The target is an archaeal MobA-like NTP transferase domain-containing protein.

Target sequence: MNYFSLIDRTRQEPPPHERNIMHQLYAIVLAAGNSQRLGQPKAMVPIIMDGQEIPLIKWMVERLEASGITPIVVTNQDLLVPVTFAIPERSVLLNPAPEKGRTGTIQCGLATIISKAKGKRQLNVLIVPVDRPGFSNSTLEVLRHTDSTACPTKDGRGGHPVLITSSDVERIMLAEPETPLRDLISPMRINVADKYLHLNIDTPEDLENLQQIAEELR

Starting nanobody, numbered sequentially like the target: QVQLVESGGGLVQAGGSLRLSCGASGTTGELLAAGWYRQASGKQRELVASILMNGYPSYADSVKGRFTISRDNAKNTVYLQMNSLKPEDTAVYYCKAVLLRNGRPYSYWGQGTQVTVSS

Structure prediction before any mutation:
Amino acid sequence: MNYFSLIDRTRQEPPPHERNIMHQLYAIVLAAGNSQRLGQPKAMVPIIMDGQEIPLIKWMVERLEASGITPIVVTNQDLLVPVTFAIPERSVLLNPAPEKGRTGTIQCGLATIISKAKGKRQLNVLIVPVDRPGFSNSTLEVLRHTDSTACPTKDGRGGHPVLITSSDVERIMLAEPETPLRDLISPMRINVADKYLHLNIDTPEDLENLQQIAEELR
Amino acid sequence: QVQLVESGGGLVQAGGSLRLSCGASGTTGELLAAGWYRQASGKQRELVASILMNGYPSYADSVKGRFTISRDNAKNTVYLQMNSLKPEDTAVYYCKAVLLRNGRPYSYWGQGTQVTVSS
């Protein structure tokens, strides 16, 4: 059974407010990693929202969509089916070789985005690791209106999401998948006030923090 | 295996022009990105120009204003127009293309074409 095209059904007409934005903004959600410490994949960790349990990947995708950003989720073979069912009718792509590194996962998402964006002069893309959910909606808006490769920074440390622009998209696409992203881009740092910018979901303690953060980021 | 074939190289005097072309043989796919690289004797291969499917080009500083990358959508061919050539541009020039095939990106290299710029 081929899982690749089961759910890749991107809509042609974005919401009206997205038509007023100078550039359509895609996000590649990196969901190809597993965590041994959590006993389950990071993308599938549960969050309680309004009395309902939803997986982290669903919360992440819905947050991006609410900000007018089109998510493209890239995952691994083991997660393709559960992620596809968690976020029905959204783009879920397989990186068959996630061990080669993040650049390869990003390339999988970029291939689809480049194909969908034909005819557009500029191509800006957010890189959103599923285990780095602590950014605010205001940070997304700052990045949306930034015209060069950039990342949010707090306390002197760069964070996520990372915005990449067309020339860096070209560099990433032409690179070997094993080339570390830090060798391909040099993001401009934008100071933000996000309290949880540096949250990284890796341990059971991080899951408790995630629940509190999800409530605050509503 | 898809193979890219470069052509248009040769010997030219400084100040001259050459146009390189890069075409695919075999099965075609949607071209997502292409780049021209060069490798001078004893040096590492370097990217000099690139272009996305949407037509957005990018250039190394050493060639800006002199080189132009373009594509022909109907022929799935990539070109490098090289003007105001200098002896420092002497190198083997390689085309790299990324094609979308079966929903996945695949990279291909050409075999290279020699460009020699005499003083």

Every structure and every verdict on binding here is a computed prediction, with no measurement behind it.

## Design 1: position 52

We begin in the binder's CDR2 with leucine 52 to tyrosine, and predicted affinity decreases. Leu52 rests against Val169 and Glu170 on a target helix, whereas the tyrosine version finds no reliable binding pose. The ring is probably too bulky for this spot. The starting nanobody remains our template, the best design so far.

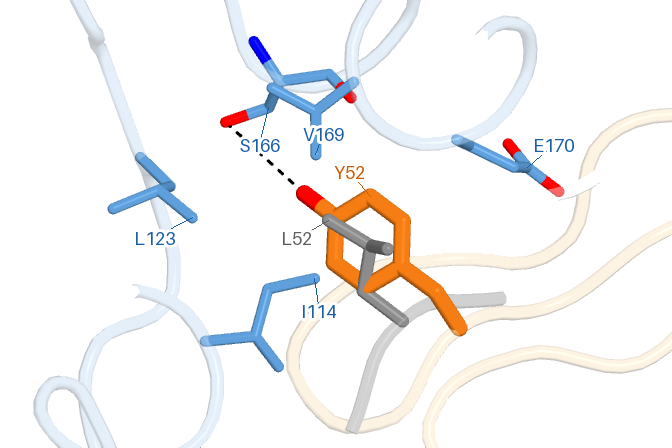
Leucine 52 to tyrosine, with the old side chain in gray, the new one in orange, and target residues including Val169 and Glu170 in blue. Throughout, dashed lines are the polar contacts of just the one model drawn; the discussion ignores those that don't recur across predictions.

## Design 2: position 104

Arginine 104 to leucine, in CDR3, is expected to enhance affinity. Both side chains lie against the target's Pro96, and the binder's neighboring Pro105 now also reaches target Gln107. A proline ring is largely nonpolar, so leucine plausibly suits it better than a charged arginine does. This becomes the template.

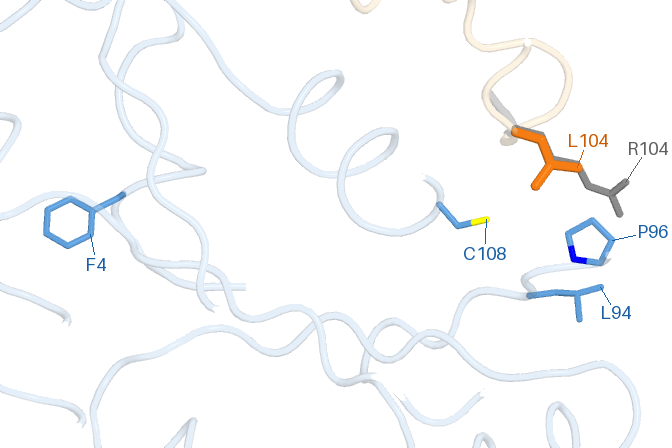
Arginine 104 to leucine, with target Leu94, Pro96 and Cys108.

## Design 3: positions 30 and 54

Now we pair glutamate 30 to asparagine with asparagine 54 to histidine. Predicted affinity is about unchanged. In CDR1, position 30 gives up its hydrogen bond to target Ser115. In CDR2, where Asn54 only grazes the target, His54 settles against target Ala117 and hydrogen-bonds to its backbone. The loss and gain may cancel, and we keep neither mutation.

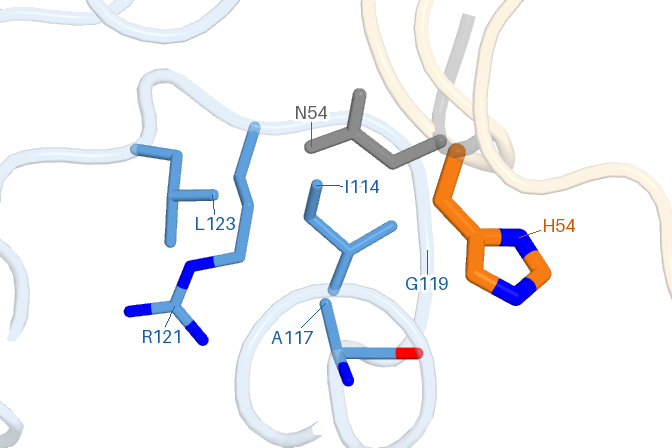
Asparagine 54 to histidine, with target Ala117, Gly119 and Arg121.

## Design 4: position 96

With lysine 96 to tyrosine, predicted affinity decreases sharply. This CDR3 lysine lies along target Leu174, hydrogen-bonds to that residue's backbone and forms a salt bridge with target Glu176. Tyrosine has neither the charge nor the flexible reach, which is likely why the variant cannot be placed with confidence. Lys96 stays.

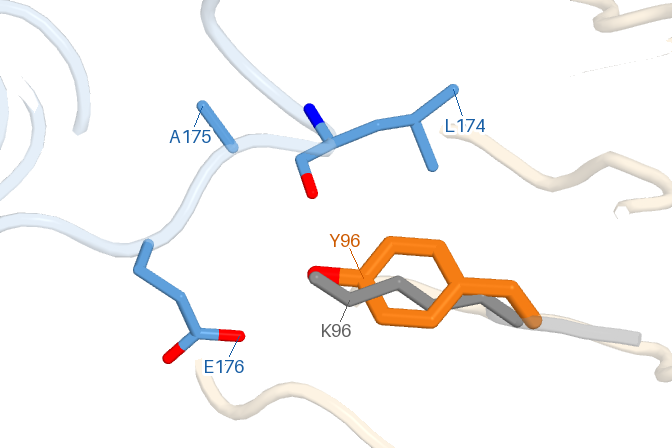
Lysine 96 to tyrosine, overlaid on the template's pose, with target Leu174, Ala175 and Glu176.

## Design 5: positions 52 and 54

Leucine 52 to histidine, together with asparagine 54 to leucine, is predicted to be very harmful. No dependable complex emerges, so the template stands. We cannot separate the mutations, but Asn54 is only loosely engaged, while Leu52 sits against target Val169 and Glu170. After the tyrosine result, another ring at 52 is the natural suspect.

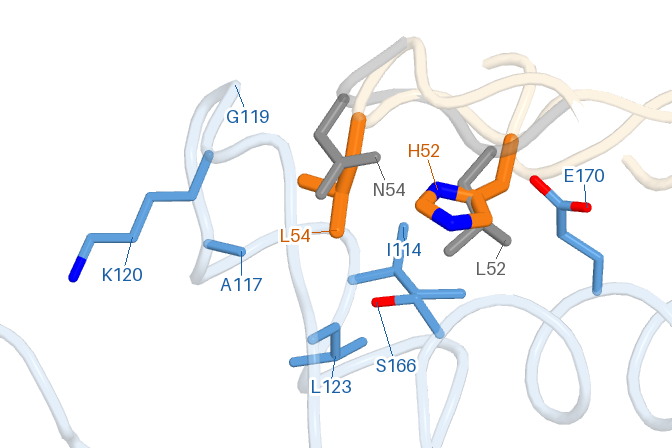
Leucine 52 to histidine and asparagine 54 to leucine, with target Ile114, Ala117, Lys120 and Glu170.

## Design 6: position 51

Isoleucine 51 to phenylalanine is predicted to be harmless, with no real gain. Ile51 just brushes target Glu170, and Phe51 hydrogen-bonds to it through the binder's backbone. Such a bond needs no particular side chain, which may explain why the ring matters so little. We keep isoleucine.

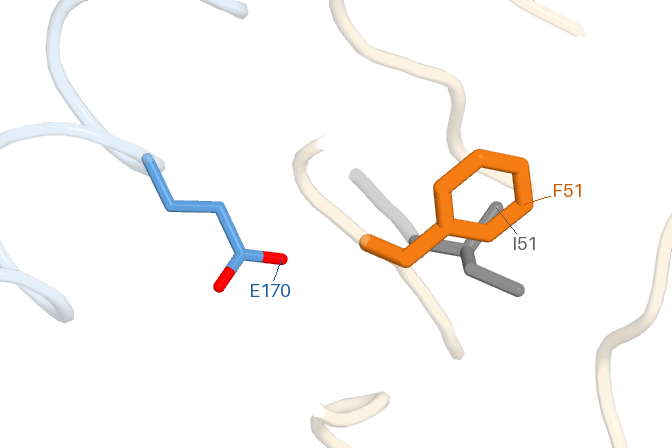
Isoleucine 51 to phenylalanine beside target Glu170, with the old binder overlaid on the new pose.

## Design 7: position 50

Next door, serine 50 to arginine leaves predicted affinity about level. Serine hydrogen-bonds to target Glu170. Arginine makes that a salt bridge and extends to target Arg171 and Leu174, but in doing so it brings its positive charge close to that of Arg171. Repulsion may offset the attraction, and the template is unchanged.

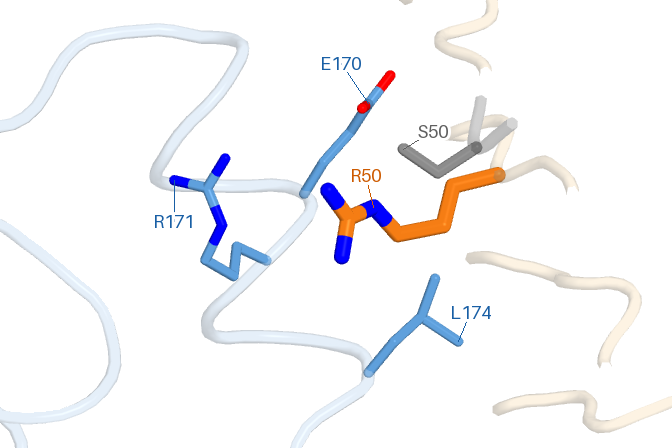
Serine 50 to arginine, with target Glu170, Arg171 and Leu174.

## Design 8: positions 32 and 51

Combining leucine 32 to tyrosine with isoleucine 51 to phenylalanine is expected to reduce affinity greatly. In the template, CDR1's Leu32 nestles against target Ala111 and Ile114; the variant has no convincing pose. Since Phe51 alone is tolerated, the evidence points to Tyr32, perhaps too large to fit against this helix. We discard the pair.

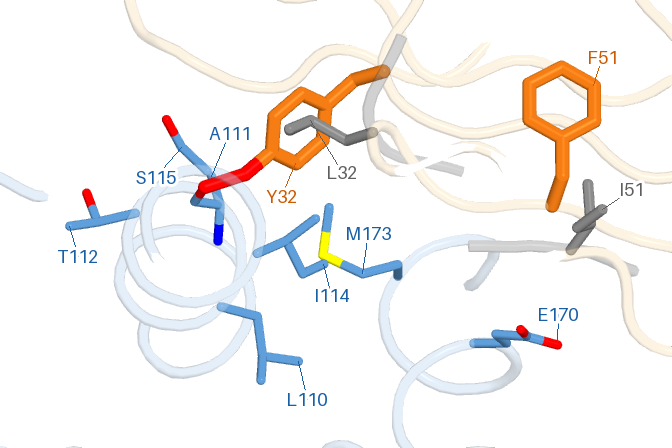
Leucine 32 to tyrosine and isoleucine 51 to phenylalanine, with target Ala111, Ile114 and Glu170.

## Design 9: position 100

Back in CDR3, we take leucine 100 to phenylalanine, and predicted affinity increases. Leucine hardly reaches target Ala111 and Ser115, while phenylalanine lies across both and Thr112 as well. These small helix residues seem to leave an open surface that a broad ring can cover. Phe100 joins the template.

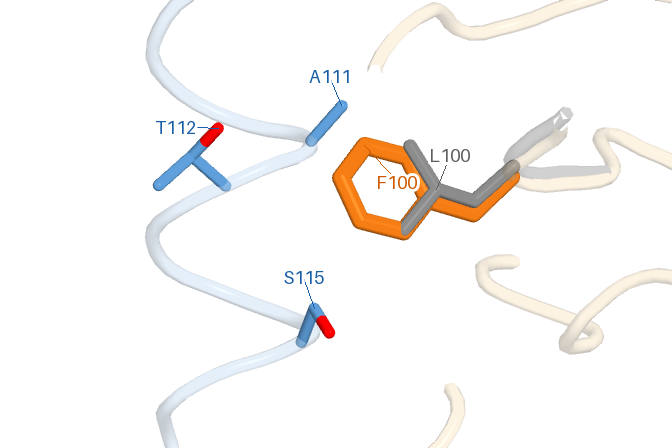
Leucine 100 to phenylalanine, with target Ala111, Thr112 and Ser115.

## Design 10: positions 56 and 105

Tyrosine 56 to leucine plus proline 105 to isoleucine brings a large decrease in predicted affinity. Position 56 all but loses its contact with target Gln122. Position 105 keeps target Gln107 and Ala111 but lets go of Cys108, and removing proline may also loosen CDR3. Either mutation could be responsible, and neither goes forward.

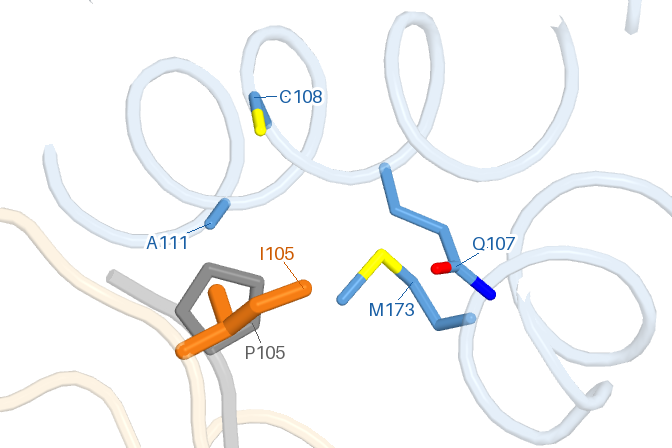
Proline 105 to isoleucine, with target Gln107, Cys108, Ala111 and Met173.

## Design 11: positions 100 and 104

Here phenylalanine 100 to leucine comes with leucine 104 to threonine, a combination predicted to be very harmful. Position 100 goes back to skimming target Ala111 and Ser115, and the binder's Leu32 loses target Ile114. Thr104 still meets target Pro96, though it has less nonpolar surface to offer. Both mutations may contribute, so we retain Phe100 and Leu104.

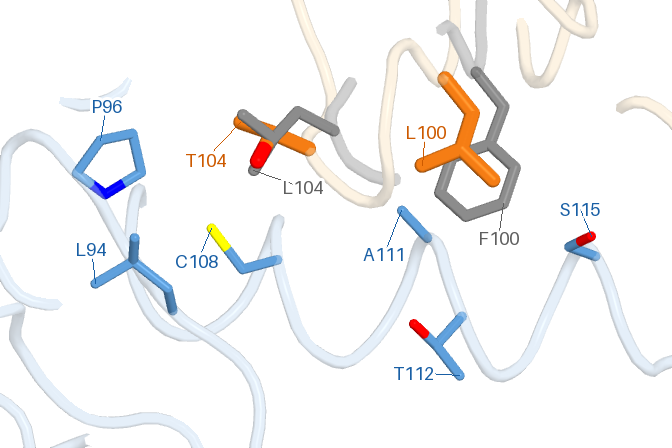
Phenylalanine 100 to leucine and leucine 104 to threonine, with target Pro96, Ala111, Thr112 and Ser115.

## Design 12: position 35

Glycine 35 to leucine is expected to reduce affinity severely. Gly35 makes only glancing contact with target Leu174, which might look like a gap to fill, yet with leucine the binding pose becomes uncertain. There is probably no room for so large a side chain. The glycine stays.

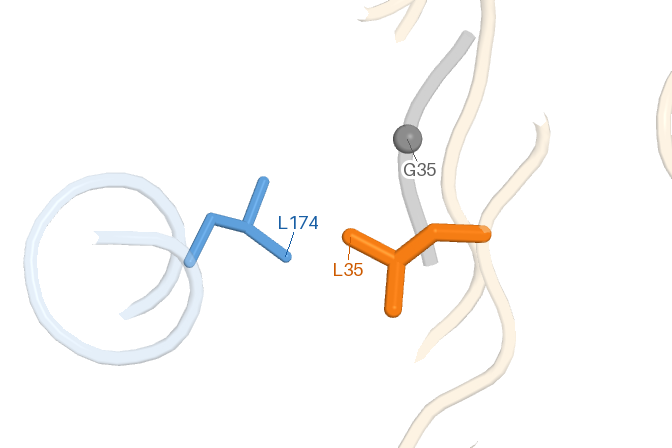
Glycine 35 to leucine, with target Leu174.

## Design 13: position 56

For tyrosine 56 to glutamine, predicted affinity holds roughly steady. Tyrosine leans on target Gln122, whereas glutamine only skirts target Arg121 and Glu170. The Gln122 contact therefore looks dispensable, which hints that losing Pro105 is the larger problem in design 10. We stay with the template.

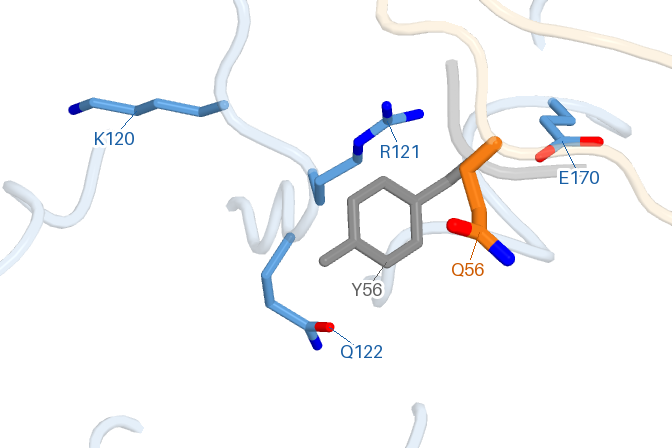
Tyrosine 56 to glutamine, with target Arg121, Gln122 and Glu170.

## Design 14: positions 33 and 56

Alanine 33 to valine and tyrosine 56 to phenylalanine arrive together, and predicted affinity increases greatly. Ala33 scarcely meets target Met173 and Leu174, but valine presses against both, along with Glu170. Phe56 keeps target Gln122 and adds Ser166. Around them, the binder's framework Leu47 gains target Leu174, and its Leu52 trades target Val169 for Ile114.

A modest addition of nonpolar bulk at 33 plausibly fills a gap against the helix, though we cannot divide the credit between the mutations. Both enter the template.

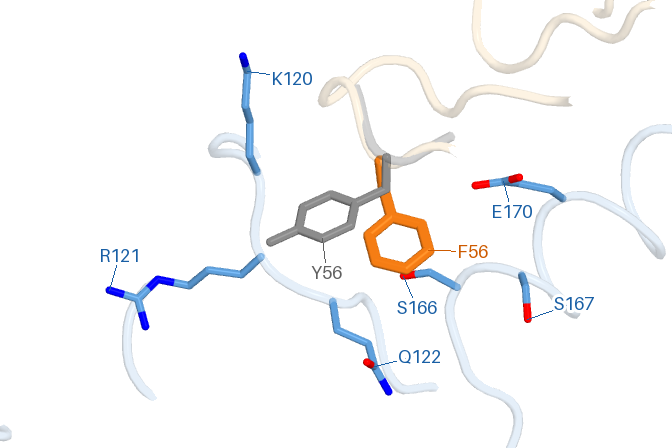
Tyrosine 56 to phenylalanine, with target Gln122, Ser166, Ser167 and Glu170.

## Design 15: position 98

Valine 98 to leucine adds a single carbon, and predicted affinity decreases steeply. Valine contacts target Met173 and Leu174; leucine keeps only Met173. Farther away, the binder's Glu30 loses its hydrogen bond to target Ser115, and its Pro105 parts from target Gln107. The longer, differently branched side chain may nudge the whole nanobody out of position. We keep Val98.

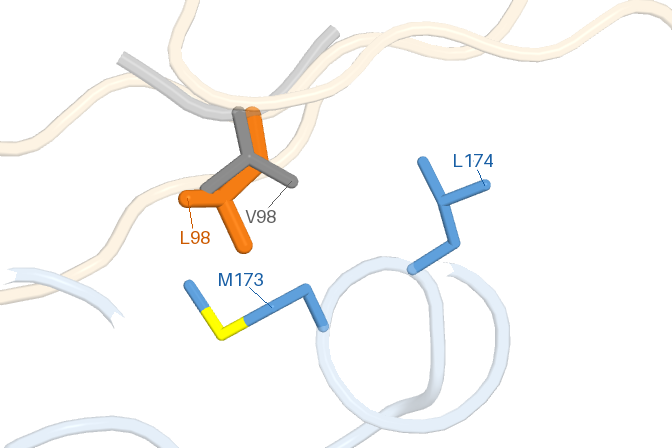
Valine 98 to leucine, with target Met173 and Leu174.

## Design 16: positions 53 and 57

Methionine 53 to leucine, with proline 57 to alanine, is predicted to be helpful. Leu53 preserves the contact with target Ile114 and adds Lys118, while position 57 remains at the fringe of target Glu170. The binder's Glu30 gains a salt bridge to target Lys118, and its Ile51 backbone hydrogen-bonds to target Glu170, although some packing is lost elsewhere. CDR2 may be settling differently because of either mutation. We carry both forward.

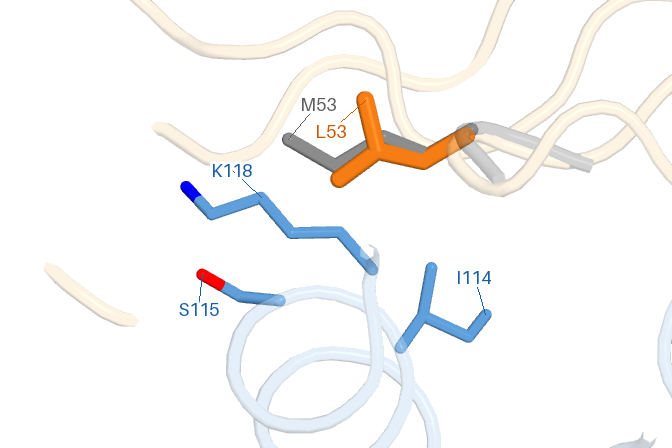
Methionine 53 to leucine, with target Ile114, Ser115 and Lys118.

## What this target wants

Design 16 is the best overall, with predicted affinity far above the starting nanobody's and a confidently modeled interface. Its new residues are Val33, Leu53, Phe56, Ala57, Phe100 and Leu104.

Final sequence: QVQLVESGGGLVQAGGSLRLSCGASGTTGELLVAGWYRQASGKQRELVASILLNGFASYADSVKGRFTISRDNAKNTVYLQMNSLKPEDTAVYYCKAVLFRNGLPYSYWGQGTQVTVSS

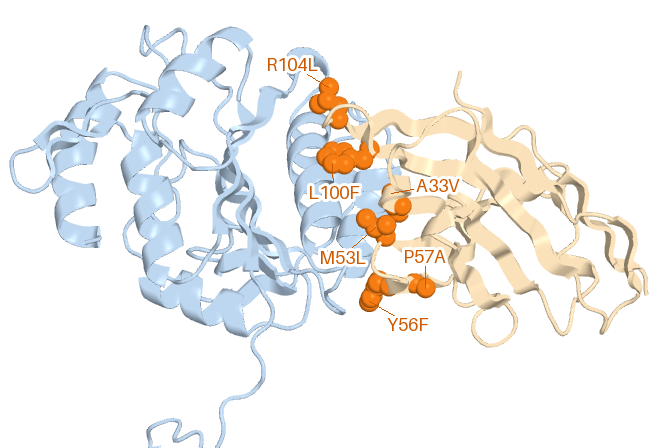
The final complex, with the target in pale blue, the binder in pale orange, and side chains that differ from the start as orange spheres.

The predictions favor a closely fitted, mostly nonpolar surface laid over two helical stretches of the target. Along the stretch containing Ala111, Ile114 and Ser115, the binder presents leucines at 32 and 53, an aromatic ring at 100 and proline at 105. Nearby, leucine is preferred to arginine at binder position 104, facing target Pro96.

Along the target stretch from Ser166 to Leu174, they favor aliphatic binder residues of carefully limited size: valines at 33 and 98, and leucines at 47 and 52. The binder's Phe56 covers the edge. Remember that Val33 and Phe56 are supported only as a pair, as are Leu53 and Ala57.

Polar partners complete the modeled fit. The binder's Lys96 pairs with target Glu176, and its Glu30 with target Ser115 and Lys118. Target Glu170 takes hydrogen bonds from the binder's Ser50, Ser58 and Ile51 backbone.

In the binder, the predictions argue against rings at 52 and probably 32, leucine at 35 or 98, trading Lys96 for tyrosine and, less certainly, replacing Pro105. They favor extra bulk where a side chain falls just short of an open surface, and leaving the shape alone where the fit already appears close.